# An antibody Fv against a Bacillaceae DUF327 protein

An aspartate stood out from a helix of the target, a DUF327 domain-containing protein from Bacillaceae, and serines from an antibody Fv met it with hydrogen bonds. That picture, like every structure and binding outcome here, was estimated by computation and was not measured.

The target sequence: MEINKIANSPPVSSGKKAAPPLSPSVSFAELAAREQEKLRHERLRQLADDIERQGKKLAESRTVDDLRRYKQLVRQLLDEAVNHGLKLTEQYGFHWSGRSRVYHIVKTIDQKLLDVTNAVLEHERPRVDLLQALGEIQGLIVNLYT

The starting Fv: VH: QVQLQESGPGLVKPSETLSLTCTVSGFSVNSYSVHWVRQAPGKGLEWLGVITSSGNTYYNTPFTSRLTISVDTSKNQFSLKLSSVTAADTAVYYCARSYIGAFDHWGQGTLVTVSS VL: EIVLTQSPDFQSVTPKEKVTITCRASQSVGEWLHWYQQKPDQSPKLLIKHATDLASGIPSRFSGSGSGTDFTLTINSLEAEDAATYYCQQSFSAPSTFGQGTKLEIK

Predicted structure:
Amino acid sequence: MEINKIANSPPVSSGKKAAPPLSPSVSFAELAAREQEKLRHERLRQLADDIERQGKKLAESRTVDDLRRYKQLVRQLLDEAVNHGLKLTEQYGFHWSGRSRVYHIVKTIDQKLLDVTNAVLEHERPRVDLLQALGEIQGLIVNLYT
Amino acid sequence: QVQLQESGPGLVKPSETLSLTCTVSGFSVNSYSVHWVRQAPGKGLEWLGVITSSGNTYYNTPFTSRLTISVDTSKNQFSLKLSSVTAADTAVYYCARSYIGAFDHWGQGTLVTVSS
Amino acid sequence: EIVLTQSPDFQSVTPKEKVTITCRASQSVGEWLHWYQQKPDQSPKLLIKHATDLASGIPSRFSGSGSGTDFTLTINSLEAEDAATYYCQQSFSAPSTFGQGTKLEIK
Repeated sequence: MEINKIANSPPVSSGKKAAPPLSPSVSFAELAAREQEKLRHERLRQLADDIERQGKKLAESRTVDDLRRYKQLVRQLLDEAVNHGLKLTEQYGFHWSGRSRVYHIVKTIDQKLLDVTNAVLEHERPRVDLLQALGEIQGLIVNLYT
Repeated sequence: QVQLQESGPGLVKPSETLSLTCTVSGFSVNSYSVHWVRQAPGKGLEWLGVITSSGNTYYNTPFTSRLTISVDTSKNQFSLKLSSVTAADTAVYYCARSYIGAFDHWGQGTLVTVSS
Repeated sequence: EIVLTQSPDFQSVTPKEKVTITCRASQSVGEWLHWYQQKPDQSPKLLIKHATDLASGIPSRFSGSGSGTDFTLTINSLEAEDAATYYCQQSFSAPSTFGQGTKLEIK
């Protein structure tokens, strides 16, 4: 939500409010905000790649330390996705799914983090349960981009 | 165990800056957003703003020119500064952790009175 | 900004009765609607998240329903400790907003 001027989106920024009277045209502050949103999307994609790498590491190690790092990365992605949707009340046309679809994907990933946690902490569980939960999360993360 | 605790002066003079700190423990500041909410005596809850896990801030419209929210991750501390206060800013101020939109843990709140 | 209007503002209720409180949003918030309880001199406590999901540690007599613009919090058998003010909150769109509150008292 947000917008800086992230706060309140109404553009704008650079702070020149008195300047261009603006007409309905797009201000420099709005253009800067659009570029900032593109950079946030690229960061989300980079974070998704980090999650995939950490997931593979966790699948091999099954350690509590690797679990903690995996969960931290996933939760950071979910927080970014939720905040990106809050800010995008509409201005920036990007390839995100609709906000309702994003919400369902986020909630599903959060629930599946519990499955990953249980698969690591309950050592009696087969390794295949961990691999399945990690794979399901990875597929859901990809769906955030489409 | 997740904890949030607000602290700061309880009395602030008009026109000065209200400055509060929220110290947190039991969760990673990189995984959750922290919001500030206030409640004037006898009134309802008013959302002030949020700082996200990536450090982005969003402020409620009436406060955009006066409010700053920040974080010091090395100290697990969030800060709120509200400038040019008036009696209308007298309230209990809360910090709250949010995950997927819901405020699942709240501090105890701190009353700030704006008075000469 | 999305306005949340709760109903009723105040209700005096007999123990063990069923209580309903409604929250109506000025535009759709999907399922991004949450309910809080606040007792006097205490901070708010999360009761229901995402319209229907009971928060950890909350008694099962509390439930939530609805989506889009119309939401309901239900207390199936009111207990004396449920006397409090209840708020809905949407997190669908910035700024996040709260309803005006519903105060429940015990008769």

H: and L: mark the antibody's heavy and light chains, and residues without a prefix belong to the target. Numbering is sequential along each chain and follows no antibody scheme.

The aspartate was D79, and its partners were H:S33 and H:S53. The third heavy loop lay against R75, V106 and D110, while the light chain covered V82, R99, Y103 and K107. Each variant was made from, and compared with, the best design so far, called the baseline.

## The loops facing D79, K107 and D110

The first variant paired H:S53->N with L:D53->W, and it scored far below the baseline. H:S53 had hydrogen-bonded to D79 through backbone and side chain, and L:D53 had formed a salt bridge with K107. Tryptophan cannot supply that charge, and asparagine may have fitted poorly beside D79, but the variant could not be placed reliably enough to check either idea.

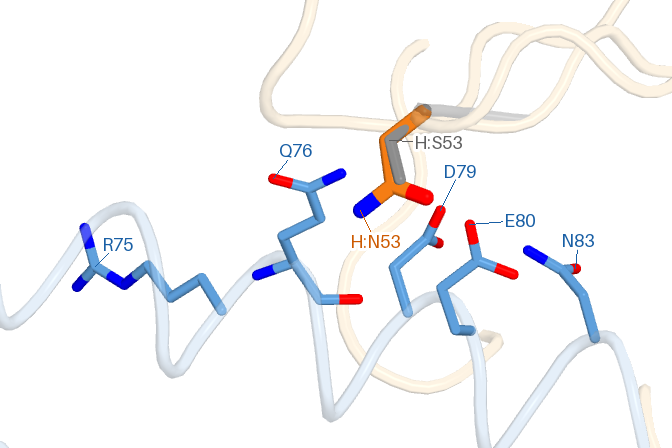
H:S53->N is overlaid on the earlier pose near D79, E80 and N83, with the old side chain gray, the new one orange and target residues blue. The close-ups each come from a single predicted structure, whose polar contacts are dashed; the text counts only contacts that most of the models share.

H:S31->L together with L:E31->W was predicted to bind more weakly. H:S31 had only grazed Q72, R75 and D79, while L:E31 had rested against Y103. Both substitutions put larger, hydrophobic groups near polar surface, a plausible cost, although no dependable structure emerged to show it.

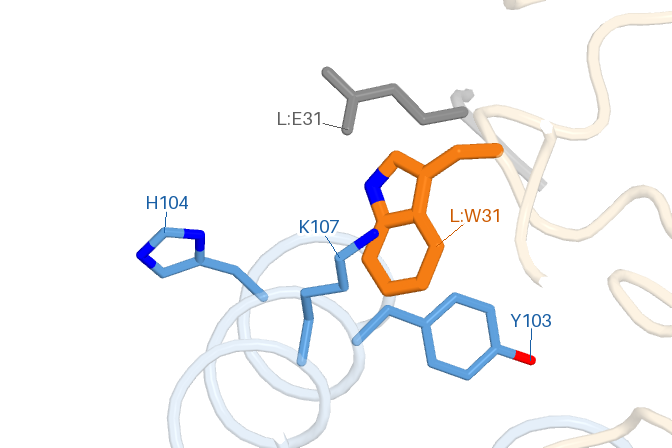
L:E31->W is shown with Y103, H104 and K107.

Combining H:Y99->R with L:D53->W gave a far poorer predicted binder. H:Y99 had lain against R75 and D110 and hydrogen-bonded to the latter. An arginine might pair with D110, but it would also bring positive charge near R75, and the variant had no acid at L:53 for K107. Its placement was uncertain, so these remained inferences.

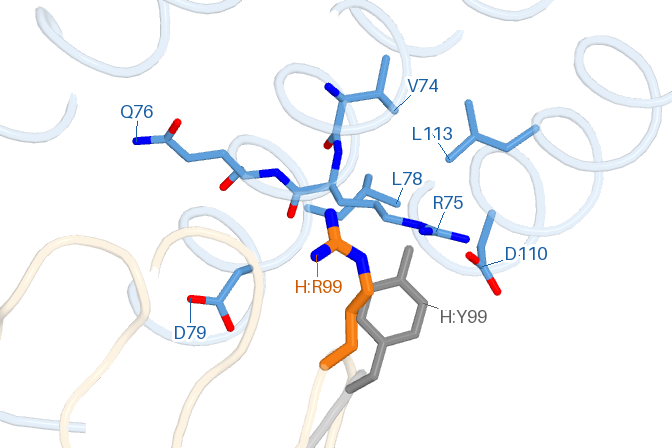
H:Y99->R is overlaid on the earlier pose among R75, L78, D110 and L113.

## The light chain at L86 and Y103

The single substitution L:S96->L ranked far higher. The serine, in the third light loop, had made no consistent contact, whereas the leucine packed against L86. Elsewhere, H:S31 gained a hydrogen bond to the backbone of Q72. The likely explanation was that a longer, nonpolar side chain covered hydrophobic surface that serine could not reach. This variant became the baseline.

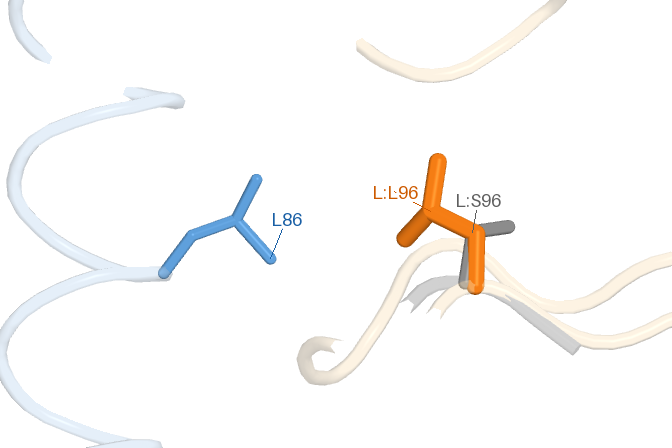
L:S96->L is shown beside L86.

L:H50->Y, also made alone, was computed to be unfavorable. The histidine, in the second light loop, had touched both Y103 and K107; tyrosine kept only K107. The larger ring apparently could not sit against Y103 as the compact imidazole had.

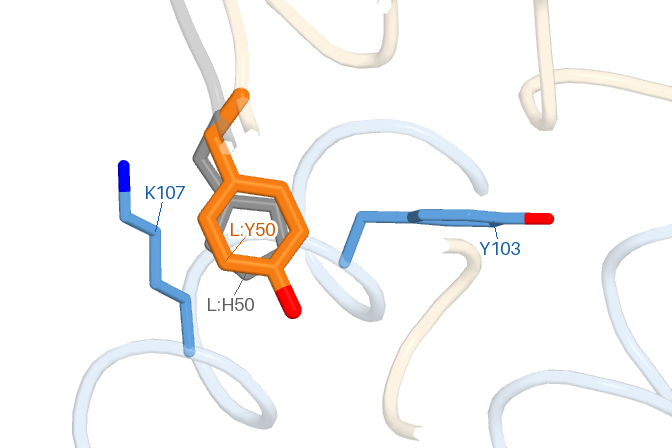
L:H50->Y appears with Y103 and K107.

## The helix from Q72 to V82

A variant carrying H:S31->Y and H:S54->Q scored below the baseline. H:S31 exchanged its hydrogen bond to the Q72 backbone for tyrosine packing on Q72 and Q76. H:S54 likewise exchanged its hydrogen bond to E80 for simple contact, and L:F92 picked up Y103. Added packing seemed not to repay the lost polar bonds, though the substitutions were not separated here.

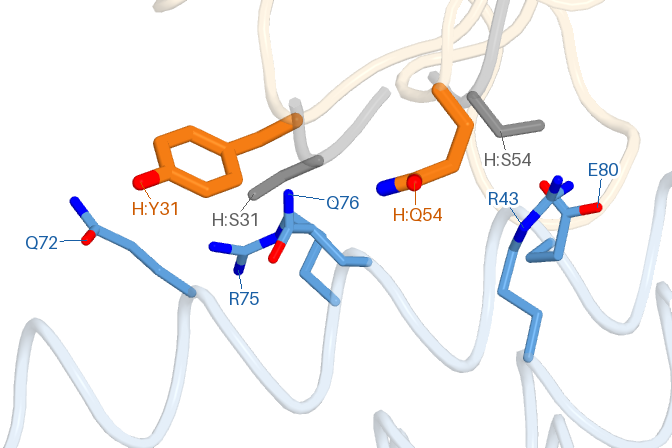
H:S31->Y and H:S54->Q are shown with Q72, Q76 and E80.

With L:W32->F, the ranking was essentially unchanged. Tryptophan, in the first light loop, had contacted V82, R99 and Y103, and phenylalanine retained R99 and Y103. The reach of the indole to V82 therefore looked dispensable, but the baseline kept its tryptophan.

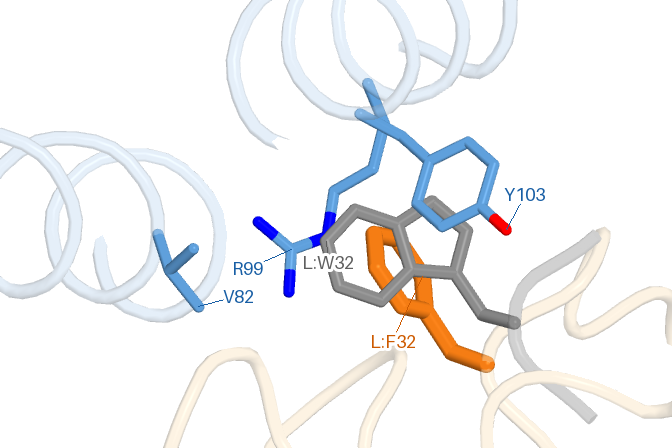
L:W32->F is shown among V82, R99 and Y103.

H:Y32->F plus H:S53->H ranked lower. Either ring at H:32 only brushed R75 and D79. The histidine at H:53 still touched D79 but no longer hydrogen-bonded to it, bonding instead to E80 and the Q76 backbone. H:Y58 also gained contact with E90, and L:F92 with Y103. Losing the serine's bonds to D79 was the likelier cost, although the pair did not isolate it.

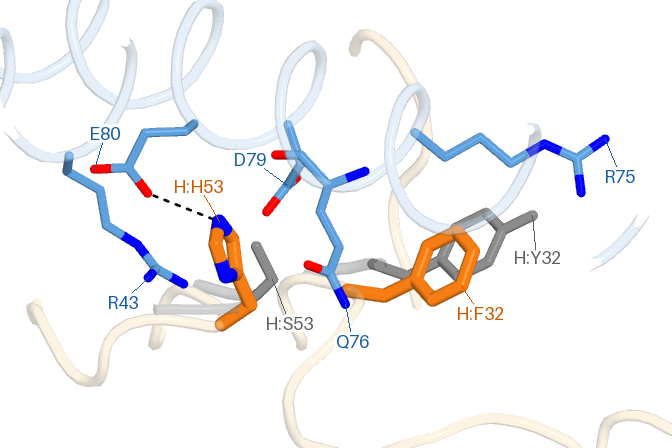
H:S53->H and H:Y32->F appear with R75, Q76, D79 and E80.

H:G101->E with L:D53->E was predicted to bind far more weakly. The glycine, in the third heavy loop, had just skimmed V82, so glutamate may have forced bulk and charge into a tight, nonpolar spot. The light-chain substitution preserved the charge facing K107 but lengthened its carrier. No trustworthy pose was available to distinguish these effects.

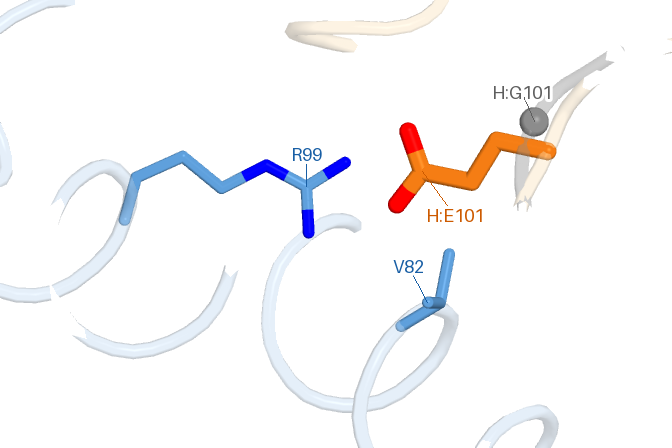
H:G101->E is overlaid on the earlier pose near V82 and R99.

## The first light loop beside Y103 and K107

L:Q27->I and L:E31->D together scored about level with the baseline and were not kept. Neither residue at L:27 held a lasting contact. In this baseline, L:E31 packed against Y103, hydrogen-bonded to it and formed a salt bridge with K107; aspartate kept only the bridge. Nearby, L:D53 lost its own bridge, L:W32 gained K107, and L:F92 moved its backbone hydrogen bond from R99 to Y103. These gains and losses appeared to cancel.

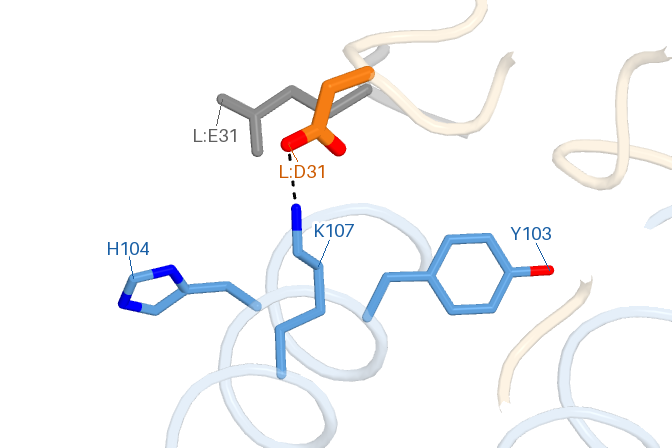
L:E31->D is shown with Y103, H104 and K107.

The pairing of H:Y32->H with L:E31->W ranked far lower. Tryptophan lay against Y103 and K107 without the glutamate's hydrogen bond or salt bridge, and the histidine scarcely reached D79. L:H50 and L:F92 gained hydrogen bonds, but H:S31 lost its bond to Q72 and H:S53 its packing on D79. Both variants with tryptophan at L:31 had thus fallen behind, which cast suspicion on it without isolating it.

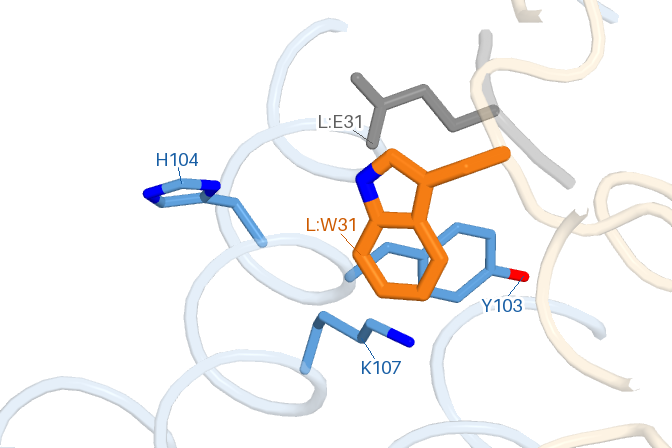
L:E31->W appears beside Y103, H104 and K107.

## Around N83 and R99

H:S33->H combined with L:F92->W was computed to be strongly unfavorable. H:S33 had hydrogen-bonded to both D79 and N83, while L:F92 had packed against F94 and R99 and bonded to R99 through its backbone. Either enlargement could have crowded its site, but the new contacts could not be modelled with confidence.

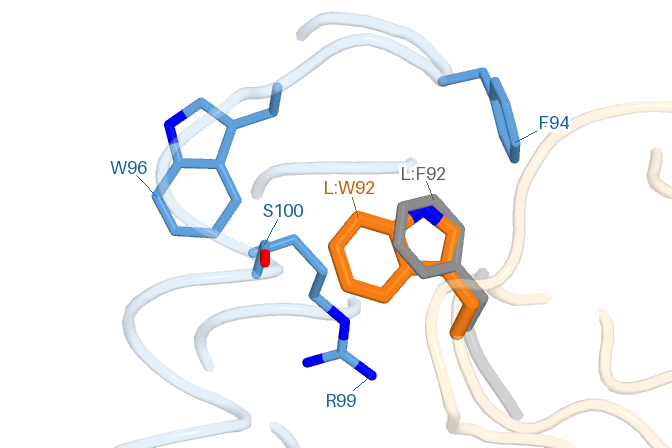
L:F92->W is overlaid on the earlier pose near F94, W96 and R99.

H:S33->A with L:D53->N scored far below the baseline. Alanine removed the hydroxyl that had served D79 and N83, and asparagine removed the charge paired with K107. Again there was no reliable pose. Since neither substitution added appreciable bulk, lost polar chemistry was a more natural explanation than crowding.

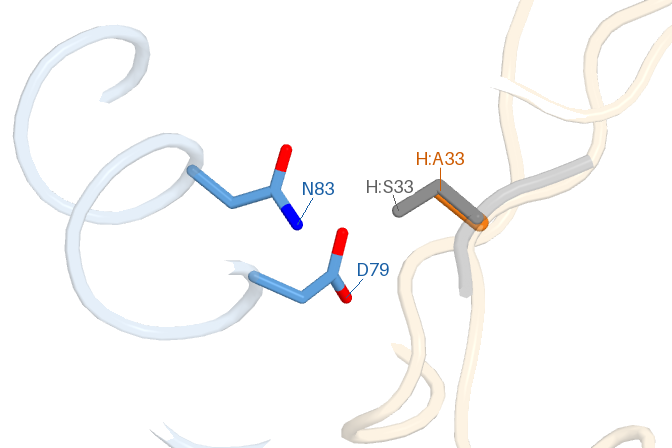
H:S33->A is overlaid on the earlier pose beside D79 and N83.

L:F92->H with L:A94->Y made a better predicted binder, and both were carried forward. Alanine had hardly reached L86; tyrosine packed against it and hydrogen-bonded to N83. The histidine preserved the contacts with R99 while trading F94 for T89. Tyrosine offered the more obvious explanation, with a ring for the leucine and a hydroxyl for the asparagine, but the gain belonged to the pair.

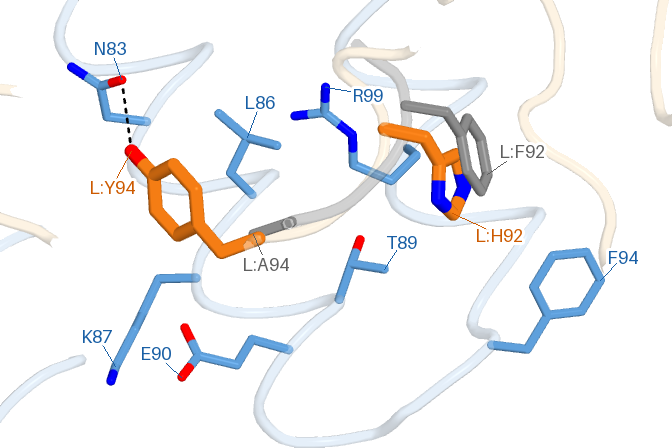
L:F92->H and L:A94->Y are shown with N83, L86, T89, F94 and R99.

Next came L:W32->M with the reversion L:H92->F, a variant predicted to bind more tightly, which became the baseline. Methionine kept R99 and Y103 and let go of V82, while phenylalanine made the same contacts as histidine. Alongside, L:S93 gained packing on T89 and a hydrogen bond to the E90 backbone, and L:Y94 reached K87. The third light loop may have settled more closely, though neither substitution could be credited alone.

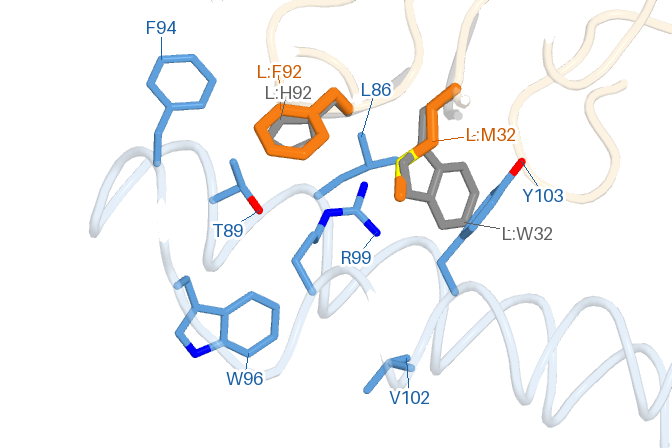
L:H92->F and L:W32->M appear with T89, F94, R99 and Y103.

## The serines facing D79, E80 and E90

H:S33->G together with L:S93->K ranked far lower. Glycine gave up the hydrogen bonds to D79 and N83 and remained only marginally in touch with D79. Lysine lost T89 and the E90 backbone and merely grazed L86. Packing of L:E31 on Y103, L:M32 on R99 and L:Y94 on E90 also vanished, suggesting a broad loosening despite a new contact between L:S28 and W96.

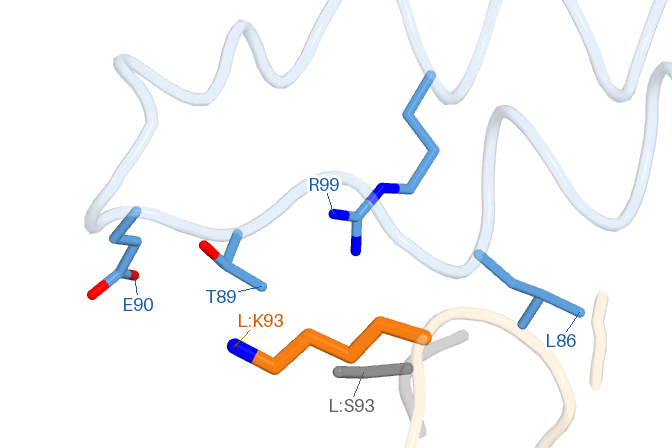
L:S93->K is shown with L86, T89 and E90.

H:S54->Q with L:S28->N left predicted binding about the same, and the baseline stood. Glutamine again replaced the hydrogen bond to E80 with packing, and L:28 lost a faint contact with F94. That tolerance hinted that H:S31->Y had been the costlier half of the earlier pair, although the baseline had changed in between.

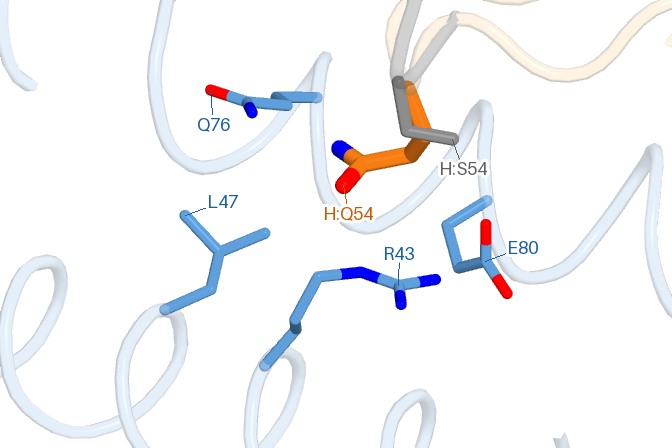
H:S54->Q is shown with R43, Q76 and E80.

## The whole interface

The best design carried L:W32->M, L:A94->Y and L:S96->L, with the heavy chain unchanged. It ranked far higher than the start, and its interface was predicted with confidence.

Its sequence: VH: QVQLQESGPGLVKPSETLSLTCTVSGFSVNSYSVHWVRQAPGKGLEWLGVITSSGNTYYNTPFTSRLTISVDTSKNQFSLKLSSVTAADTAVYYCARSYIGAFDHWGQGTLVTVSS VL: EIVLTQSPDFQSVTPKEKVTITCRASQSVGEMLHWYQQKPDQSPKLLIKHATDLASGIPSRFSGSGSGTDFTLTINSLEAEDAATYYCQQSFSYPLTFGQGTKLEIK

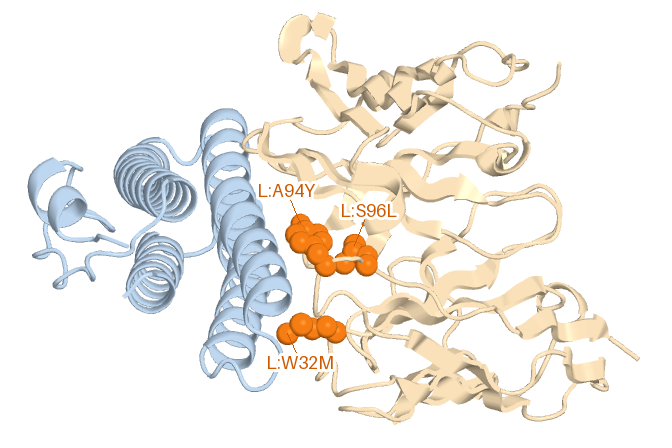
The whole complex is shown with the target pale blue, the binder pale orange and the side chains that differ from the start as orange spheres.

Around D79 and N83, the predictions favored small hydroxyl side chains at H:S33 and H:S53, with H:S31 reaching the Q72 backbone. H:Y99 and H:I100 supplied aromatic and aliphatic packing across R75, V106 and D110. At Y103 and K107, the preferred combination was a compact histidine at L:50 with acids at L:31 and L:53.

Around L86, the predictions favored more nonpolar coverage: leucine at L:96, the only gain traced to a single substitution, and tyrosine at L:94, which also bonded to N83. L:F92 and L:S93 held that loop against T89, E90 and R99, supported by a hydrophobic residue at L:32 that did not need to be tryptophan. H:54, L:27 and L:28 appeared tolerant of the substitutions tried.

The predictions disfavored tyrosine at L:50 and, on the evidence of paired substitutions only, replacing the serines at D79, enlarging H:S31, putting charge at H:99 or H:101, placing tryptophan at L:31, or altering L:D53. Overall, they favored a binder that kept its short polar contacts intact and added hydrophobic bulk where the target offered a hydrophobic partner.